A methionine sits at the heart of this site, on a helix where an arginine and a lysine stand close beside it. The target is a sequence from the retrovirus-related Pol polyprotein of transposon TNT 1-94, from Pentapetalae, and may be a single domain of it.

Target sequence: MSTRGMVKIGKYEIEKFNGNNDFSYWRMQMKNLLISQKLHKALAGKEKKHVDMSDEDWEELDLEARASIILCLERDVAFLVDSEVTAAEVWTKLEANFMTKTNKSDLFEVQIVYLQDG

Starting design, a 74-residue minibinder: NEDPFFQMLMEMVKNLVEDYGVDDKDELLEEAKEMYEEAVAEEEEEEGAPSDEELALIADKVVDKMTEKIEKLQ

The predicted pose of the binder on its target:
């Protein structure tokens, strides 16, 4: 398997996610790319759409966000999420399949607990 | 400052504050930095130097909190 394919979007380069490279690092790079293109709101889902934005503008934002995410996935990973309709669904499915579940996901909450106890 | 996750976090927060046009740019950037540094320091005390995965998780939670906060300033 070839670990190849750099995608340049704006001033950023990202290595495509192939299922074997570091998902946590790729995920952060991808989120940064979406923020830089003003597409990141799509990740929160349509329920979080601002009332001043039309449904048509939301759909256009969502399509662009979804396309950008897919562009940064290697073929096999892209096929895994191809059936998901929205950017938020693609994003959630990637997280569900590749994010490591650990107690370390609670790091911010552990800090809060220490403040209360200390 | 050699930490790529910290650098990515600060760039994301900078892009957010610039995009939303909020008045408290320097304060929000400093808040993000402080949240990150405090979480990393606490992790180091408990388990030693954080792995890249742990740093990424900390940075992601900080950017999520800052995103929510900045969006409410609209």

The binder's first helix lies along target Y25, M28, N32 and I35, while its third helix offers acidic side chains to target R27 and K31. All structures and binding outcomes here are computed, and none has been measured. Each candidate is built on, and compared with, the best design so far, called the reference. Mutations always belong to the binder.

## Candidate 1: M8N/E43H/A56D

Binder M8 rests against target Y25, M28 and Q29, E43 pairs with target K104, and A56 sits on target S24. The mutations are predicted to compromise affinity. D56 gains a salt bridge to R27, but N8 keeps only M28 and H43 lets go of K104. Those losses may outweigh the gain, and the starting design remains the reference.

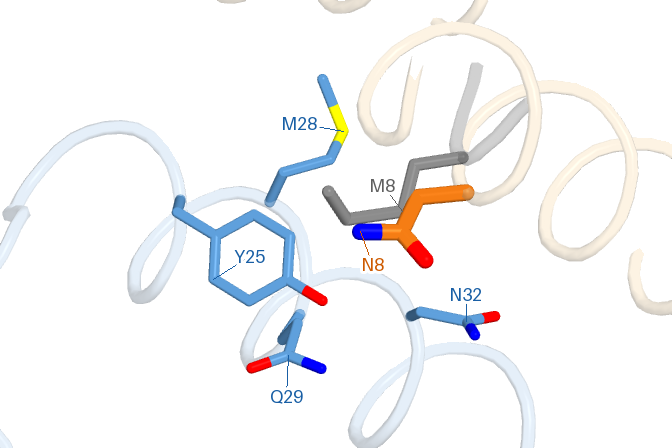
M8N beside target Y25, M28, Q29 and N32, with the old side chain gray, the new one orange and the target's residues blue. The close-ups each come from a single predicted structure, whose polar contacts are dashed; a bond that most other predictions lack is treated as absent in the text.

## Candidate 2: D52G

Binder D52 grazes target D22. Put simply, D52G makes the modelled binder stick more tightly, and it becomes the reference. Glycine holds no lasting contact, so the benefit plausibly comes from removing one negative charge from beside another. Binder I58 and K61 also settle onto target F108.

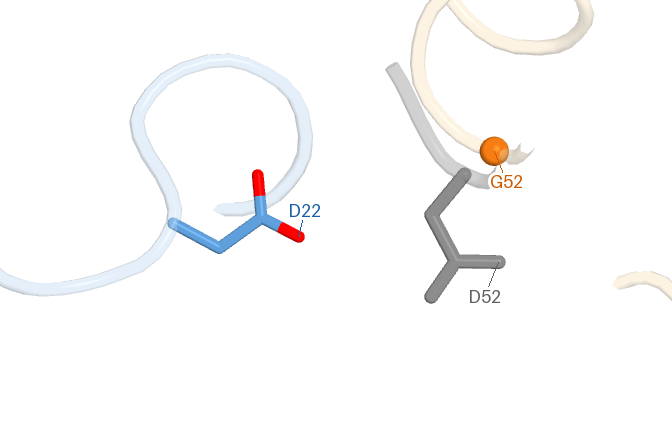
D52G near target D22.

## Candidate 3: E53M/A56R/I58V

Binder E53 brushes target S24 and T100, A56 brushes S24 and M28, and I58 leans on F108. The variant shows greatly reduced predicted binding and is dropped. No reliable placement emerges. Arginine at 56 could be repelled by target R27, though the other mutations may share the blame.

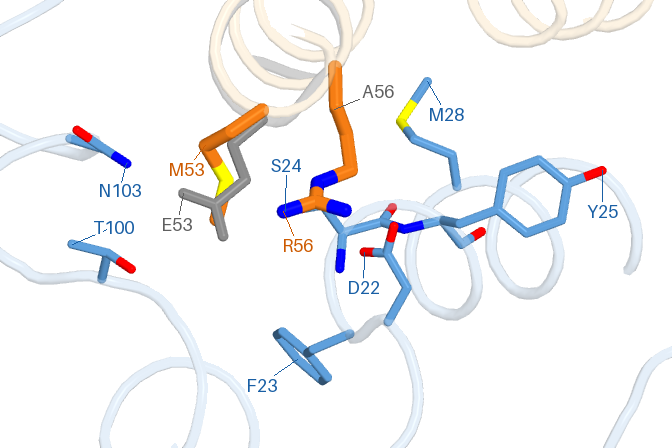
E53M and A56R laid onto the reference pose, near target S24, M28 and T100.

## Candidate 4: E11K/M66H/E71V

Binder E11 lies against target Y12 and hydrogen-bonds to it, M66 has no regular partner, and E71 just reaches target K41. These mutations are expected to lower affinity sharply, so the reference stands. With no trustworthy complex to inspect, disruption at Y12 is only one possible cause.

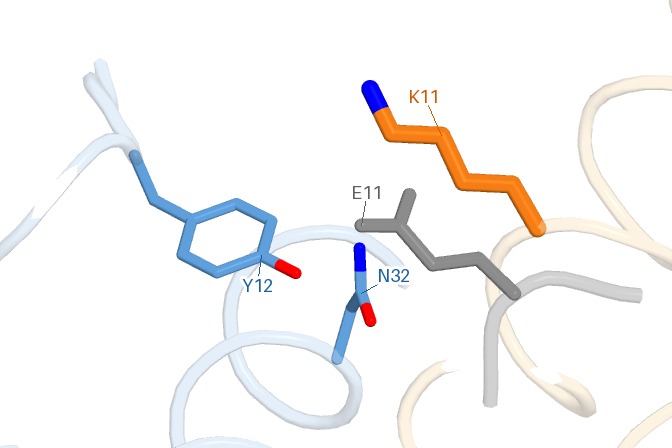
E11K laid onto the reference pose, near target Y12 and N32.

## Candidate 5: M12W/E31I/E53T

Binder M12 nestles among target K31, N32 and I35, while E31 skims target L115 and E53 skims S24 and T100. The mutations severely compromise predicted affinity and are discarded. The binder's position is again uncertain. A rigid tryptophan may be too bulky for the space a flexible methionine fills.

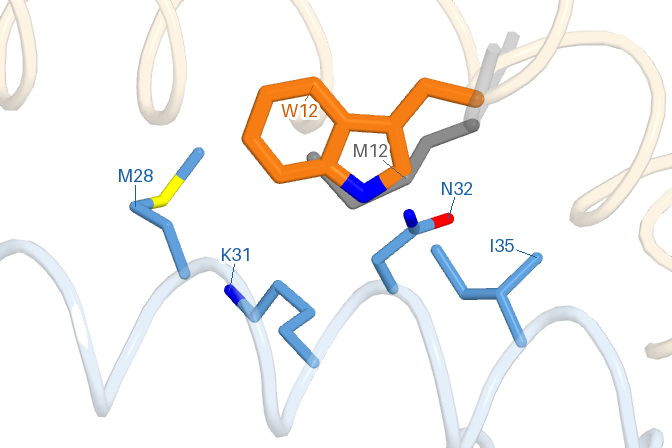
M12W laid onto the reference pose, among target M28, K31, N32 and I35.

## Candidate 6: M8L/A56D/D64N

Binder M8 covers target Y25, M28 and Q29, A56 lightly meets S24 and M28, and D64 pairs with K31. The binder is predicted to stick about as before, and the reference is unchanged. L8 keeps methionine's partners, and D56 bonds to S24 and R27. N64 trades its salt bridge for a hydrogen bond, which may offset that gain.

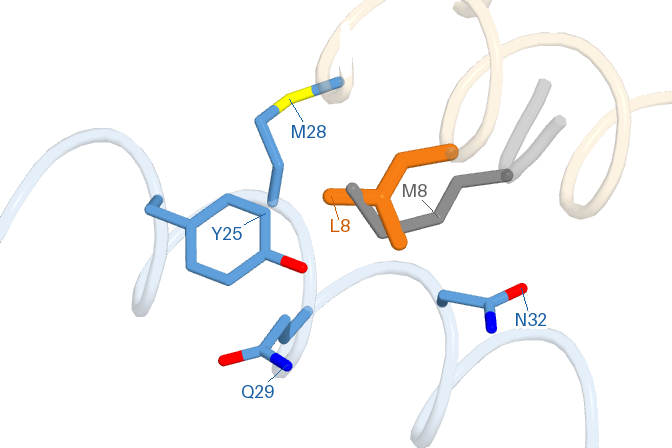
M8L against target Y25, M28, Q29 and N32.

## Candidate 7: L28F/A56D/T67E

Binder L28 makes no sustained target contact, A56 brushes target S24 and M28, and T67 only grazes target H40. The variant shows greatly improved predicted binding and becomes the reference. D56 forms a salt bridge with R27, and E67 lies against H40, hydrogen-bonds to it and pairs with target K41. F28 stays clear of the target. Matching acids to basic residues probably explains the gain, though the individual shares are unresolved.

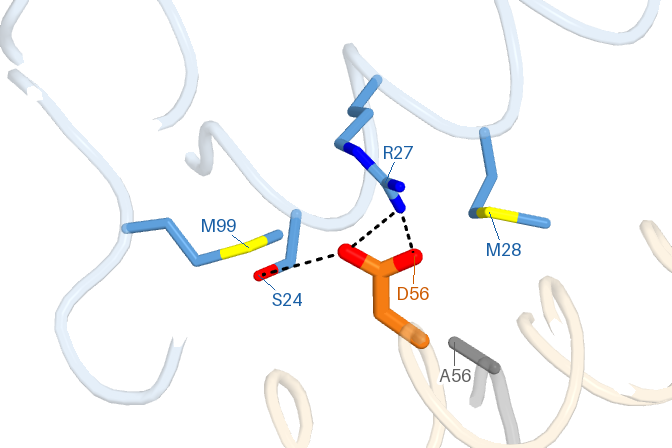
A56D beside target S24, R27, M28 and M99.

## Candidate 8: E67D

Binder E67 engages both target H40 and K41. E67D is expected to lower affinity, so glutamate stays. Aspartate keeps the hydrogen bond and the salt bridge but no longer packs against H40. Charge alone seems insufficient here, and glutamate's extra methylene probably provides a closer fit.

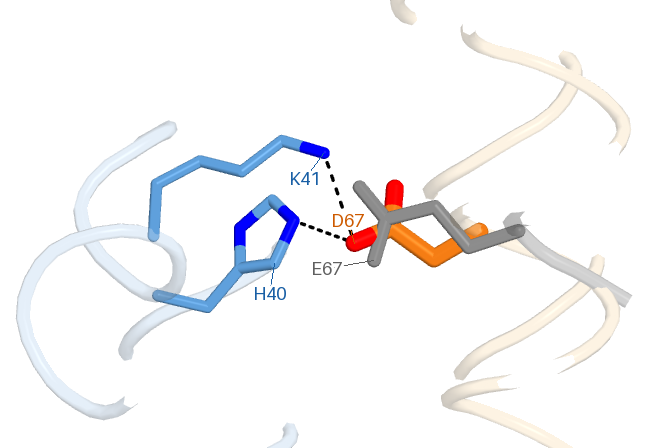
E67D next to target H40 and K41.

## Candidate 9: E11D/L57N/K69R

Binder E11 bonds to target Y12, L57 lies against target M99 and K104, and K69 is unengaged. The mutations badly compromise predicted affinity and are not kept. D11 hydrogen-bonds to Y12 and N32, and R69 remains free, but N57 leaves both of leucine's partners and merely brushes R27. Losing that nonpolar packing is the likeliest cause.

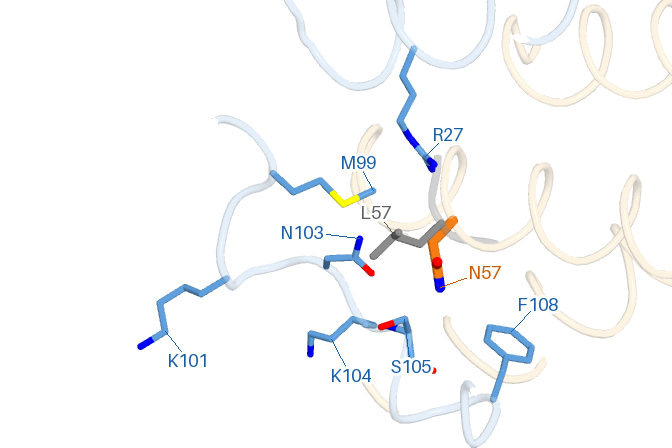
L57N amid target R27, M99, K101, K104 and F108.

## Candidate 10: F5H/E53R/L57F

Binder F5 covers target S24, Y25 and M28. E53 now lies along the target's M99–K101 loop, hydrogen-bonding to its backbone, and L57 meets M99 and K104. The modelled binder sticks far less tightly, and the reference holds. The pose shifts, H5 and F57 disengage, and R53 moves to S24. Losing nonpolar anchors and the loop's hydrogen bonds together probably accounts for the fall.

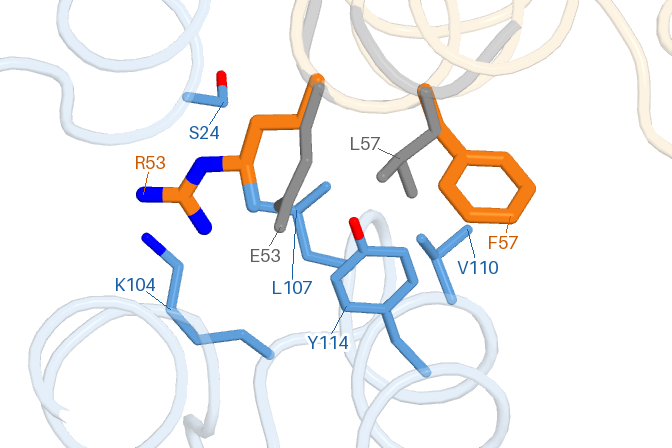
E53R and L57F with the old binder laid onto the new pose, showing target S24, K104 and L107.

## Candidate 11: M35W/E53Y/K72Y

Binder M35 touches target I112, E53 holds the M99–K101 loop, and K72 is free. The variant shows essentially unchanged predicted binding and is not adopted. In a shifted pose, Y53 still lies along the loop without the hydrogen bonds, while W35 and Y72 find no steady partner. Packing may therefore be enough at 53.

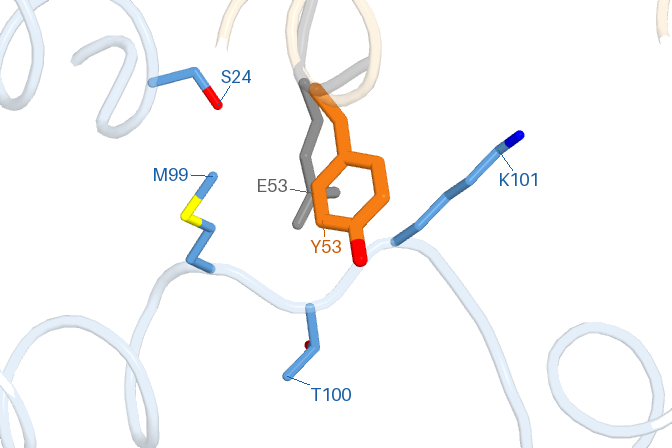
E53Y with the old binder laid onto the new pose, beside target M99, T100 and K101.

## Candidate 12: D19N/G52N/E54D

Binder D19 rests on target K38, G52 skims S24, and E54 pairs with K101. These mutations are expected to raise affinity, and all enter the reference. N19 keeps K38 and adds a hydrogen bond to the backbone of target I35, N52 hydrogen-bonds to D22, and D54 keeps the salt bridge. Asparagine can donate hydrogen bonds where aspartate and glycine side chains cannot, which plausibly explains the gain.

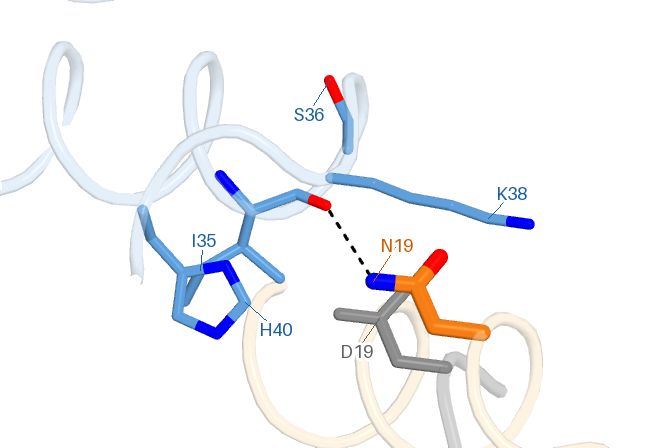
D19N beside target I35, S36, K38 and H40.

## Candidate 13: M8L/M35E/E43F

Binder M8 meets target M28, Q29 and N32, M35 is now unengaged, and E43 grazes target L107. The mutations spare predicted affinity, leaving the reference in place. L8 covers Y25, M28 and Q29, apparently an adequate substitute for methionine, and neither E35 nor F43 holds a contact.

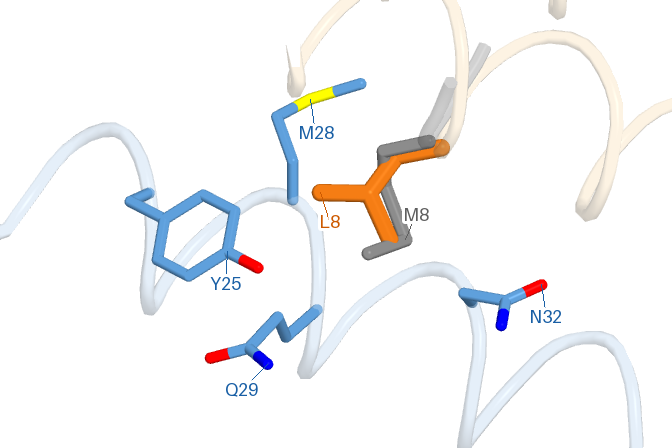
M8L among target Y25, M28, Q29 and N32.

## Candidate 14: K65F

Binder K65 leans on target F108. With K65F, the binder is predicted to stick much as before, and lysine is retained. The new ring forms no lasting contact, even with an aromatic partner nearby, suggesting that the original one contributes little.

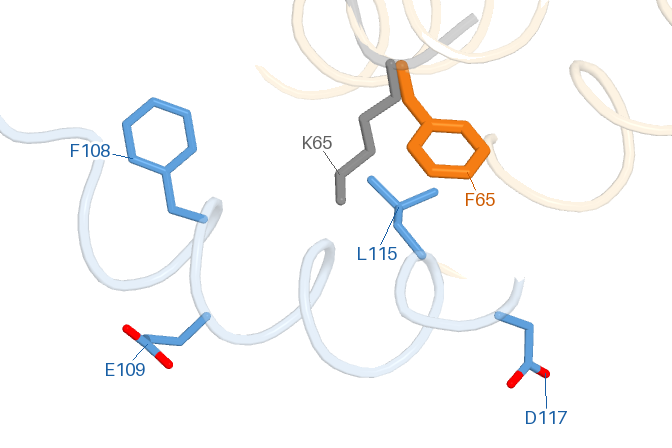
K65F near target F108, E109 and L115.

## Candidate 15: N19D/D56A/E67T

Binder N19 bonds to the target's I35 backbone, D56 to R27, and E67 to H40 and K41. The variant, which restores the starting residues there, shows greatly reduced predicted binding and is dropped. All those bonds disappear, although D19 still rests on K38. These polar links seem important collectively, but this candidate cannot separate them.

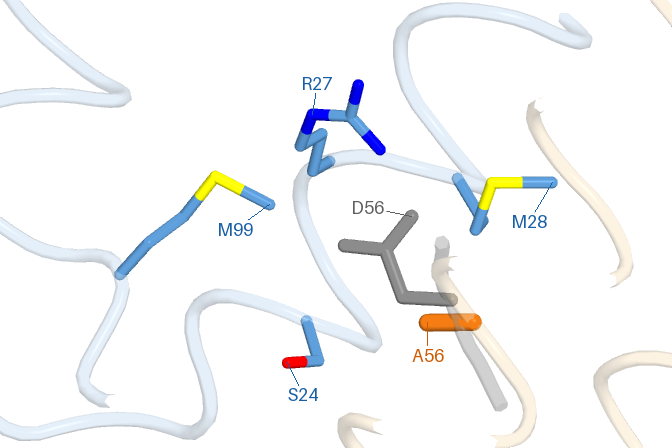
D56A beside target S24, R27, M28 and M99.

## Candidate 16: E11I/L57I/E71P

Binder E11 bonds to target Y12, L57 contacts M99, K101 and K104, and E71 pairs with K41. The mutations are expected to lower affinity, so the reference stays. I57 preserves leucine's contacts and adds L107. Suspicion falls more on I11, which touches Y12 but cannot hydrogen-bond to it, and P71, which loses the salt bridge and may distort the helix.

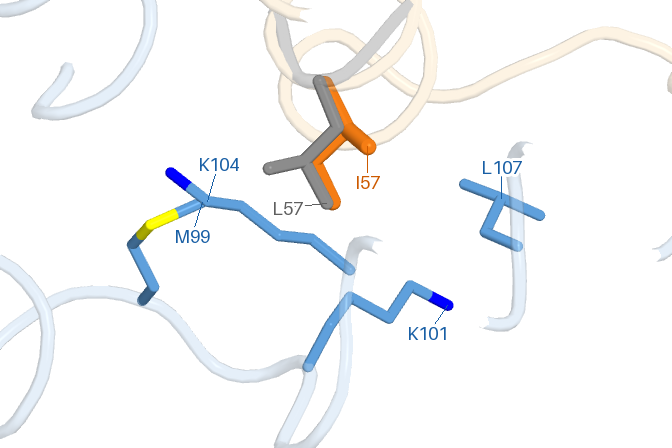
L57I among target M99, K101, K104 and L107.

## Candidate 17: M8N

Binder M8 spans target M28, Q29 and N32. On its own, M8N spares predicted affinity, and methionine is kept. N8 touches only M28, so the broader packing appears dispensable in this reference. That also casts doubt on M8N as the cause of the decline in candidate 1.

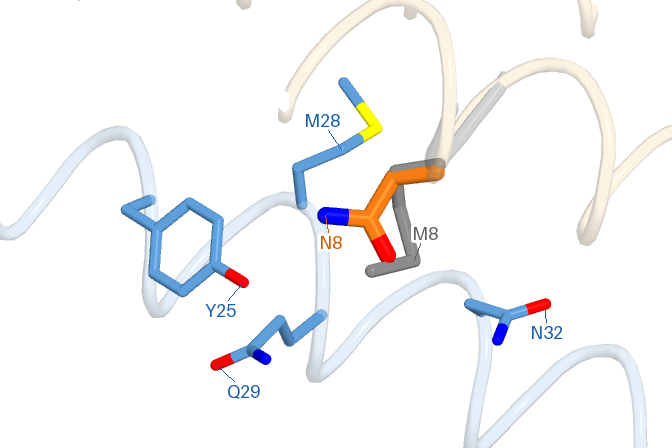
M8N near target Y25, M28, Q29 and N32.

## Candidate 18: D24G/D54E/D56A

Binder D24 sits in a loop with no steady target partner, D54 pairs with target K101, and D56 pairs with R27. The modelled binder sticks about as before, and the reference is unchanged. G24 stays free, E54 keeps the K101 bridge, and A56 rests on S24 and M28 but loses R27. That bridge seems expendable here, which points toward positions 19 and 67 in candidate 15.

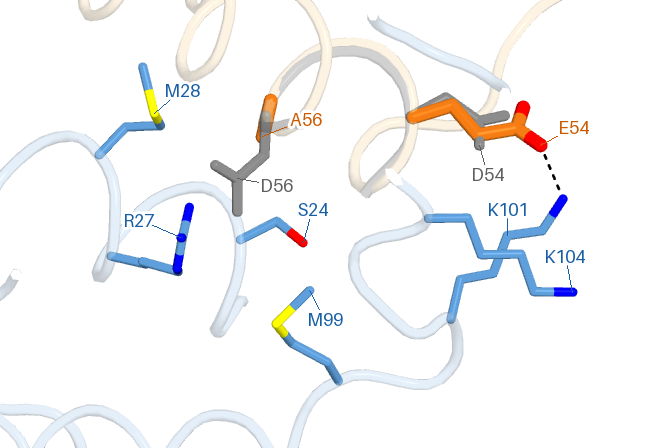
D56A and D54E near target S24, R27, M28 and K101.

## Candidate 19: K61Q

Binder K61 lies against target F108. The variant shows about the same predicted binding and is not adopted. Q61 leaves F108 and only grazes target D106, again suggesting that lysine packing on this ring adds little.

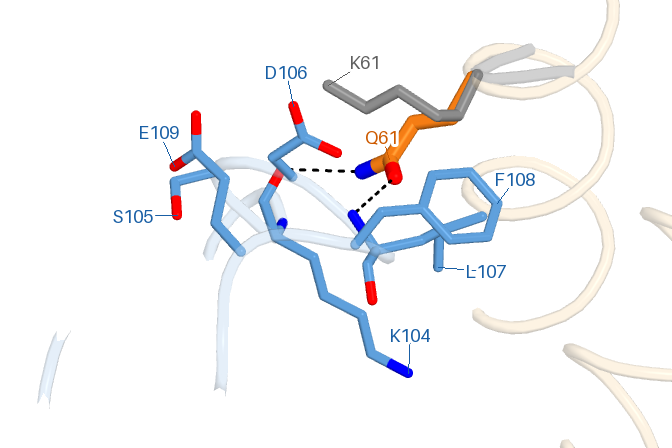
K61Q near target D106, L107 and F108.

## What the target wants

The best design is candidate 12, which differs from the start by D19N/L28F/D52N/E54D/A56D/T67E. It has a confidently modelled interface and is predicted to bind far better than the starting design.

Final sequence: NEDPFFQMLMEMVKNLVENYGVDDKDEFLEEAKEMYEEAVAEEEEEEGAPSNEDLDLIADKVVDKMEEKIEKLQ

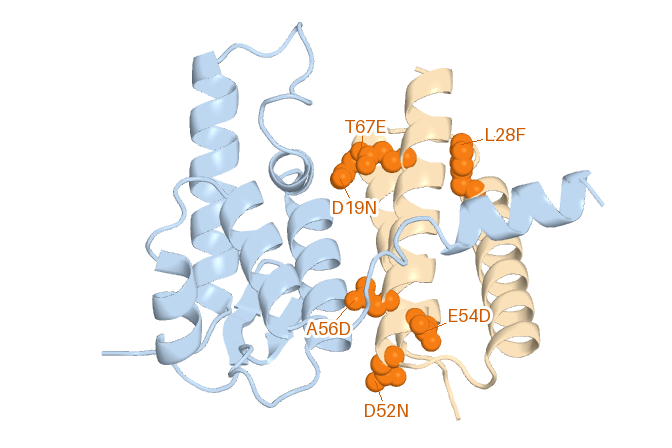
The final complex, with the target pale blue, the binder pale orange and the side chains that differ from the start as orange spheres.

The predictions favor nonpolar packing bordered by acids that meet the target's basic residues. The clearest preferences are glutamate over aspartate at binder 67, against target H40 and K41, and no negative charge at binder 52, beside target D22. Asparagine suits both 52 and 19 as a hydrogen-bond donor. Binder D54, D56, D60, D64 and E71 complement target K101, R27, K31 and K41, though not every salt bridge is needed.

On evidence from combined mutations, the predictions also favor keeping binder F5 on target Y25 and M28, M12 against I35, an aliphatic side chain at 57 against M99, and a hydrogen-bonding acid at 11 beside Y12. Binder 53 should stay against the M99–K101 loop, as glutamate and tyrosine both do. Binder positions 8, 35, 61 and 65 tolerate change.

The substitutions to avoid, each seen only alongside others, are positive charges at binder 11, 53 or 56, tryptophan at 12, histidine at 5, asparagine or phenylalanine at 57, and proline at 71.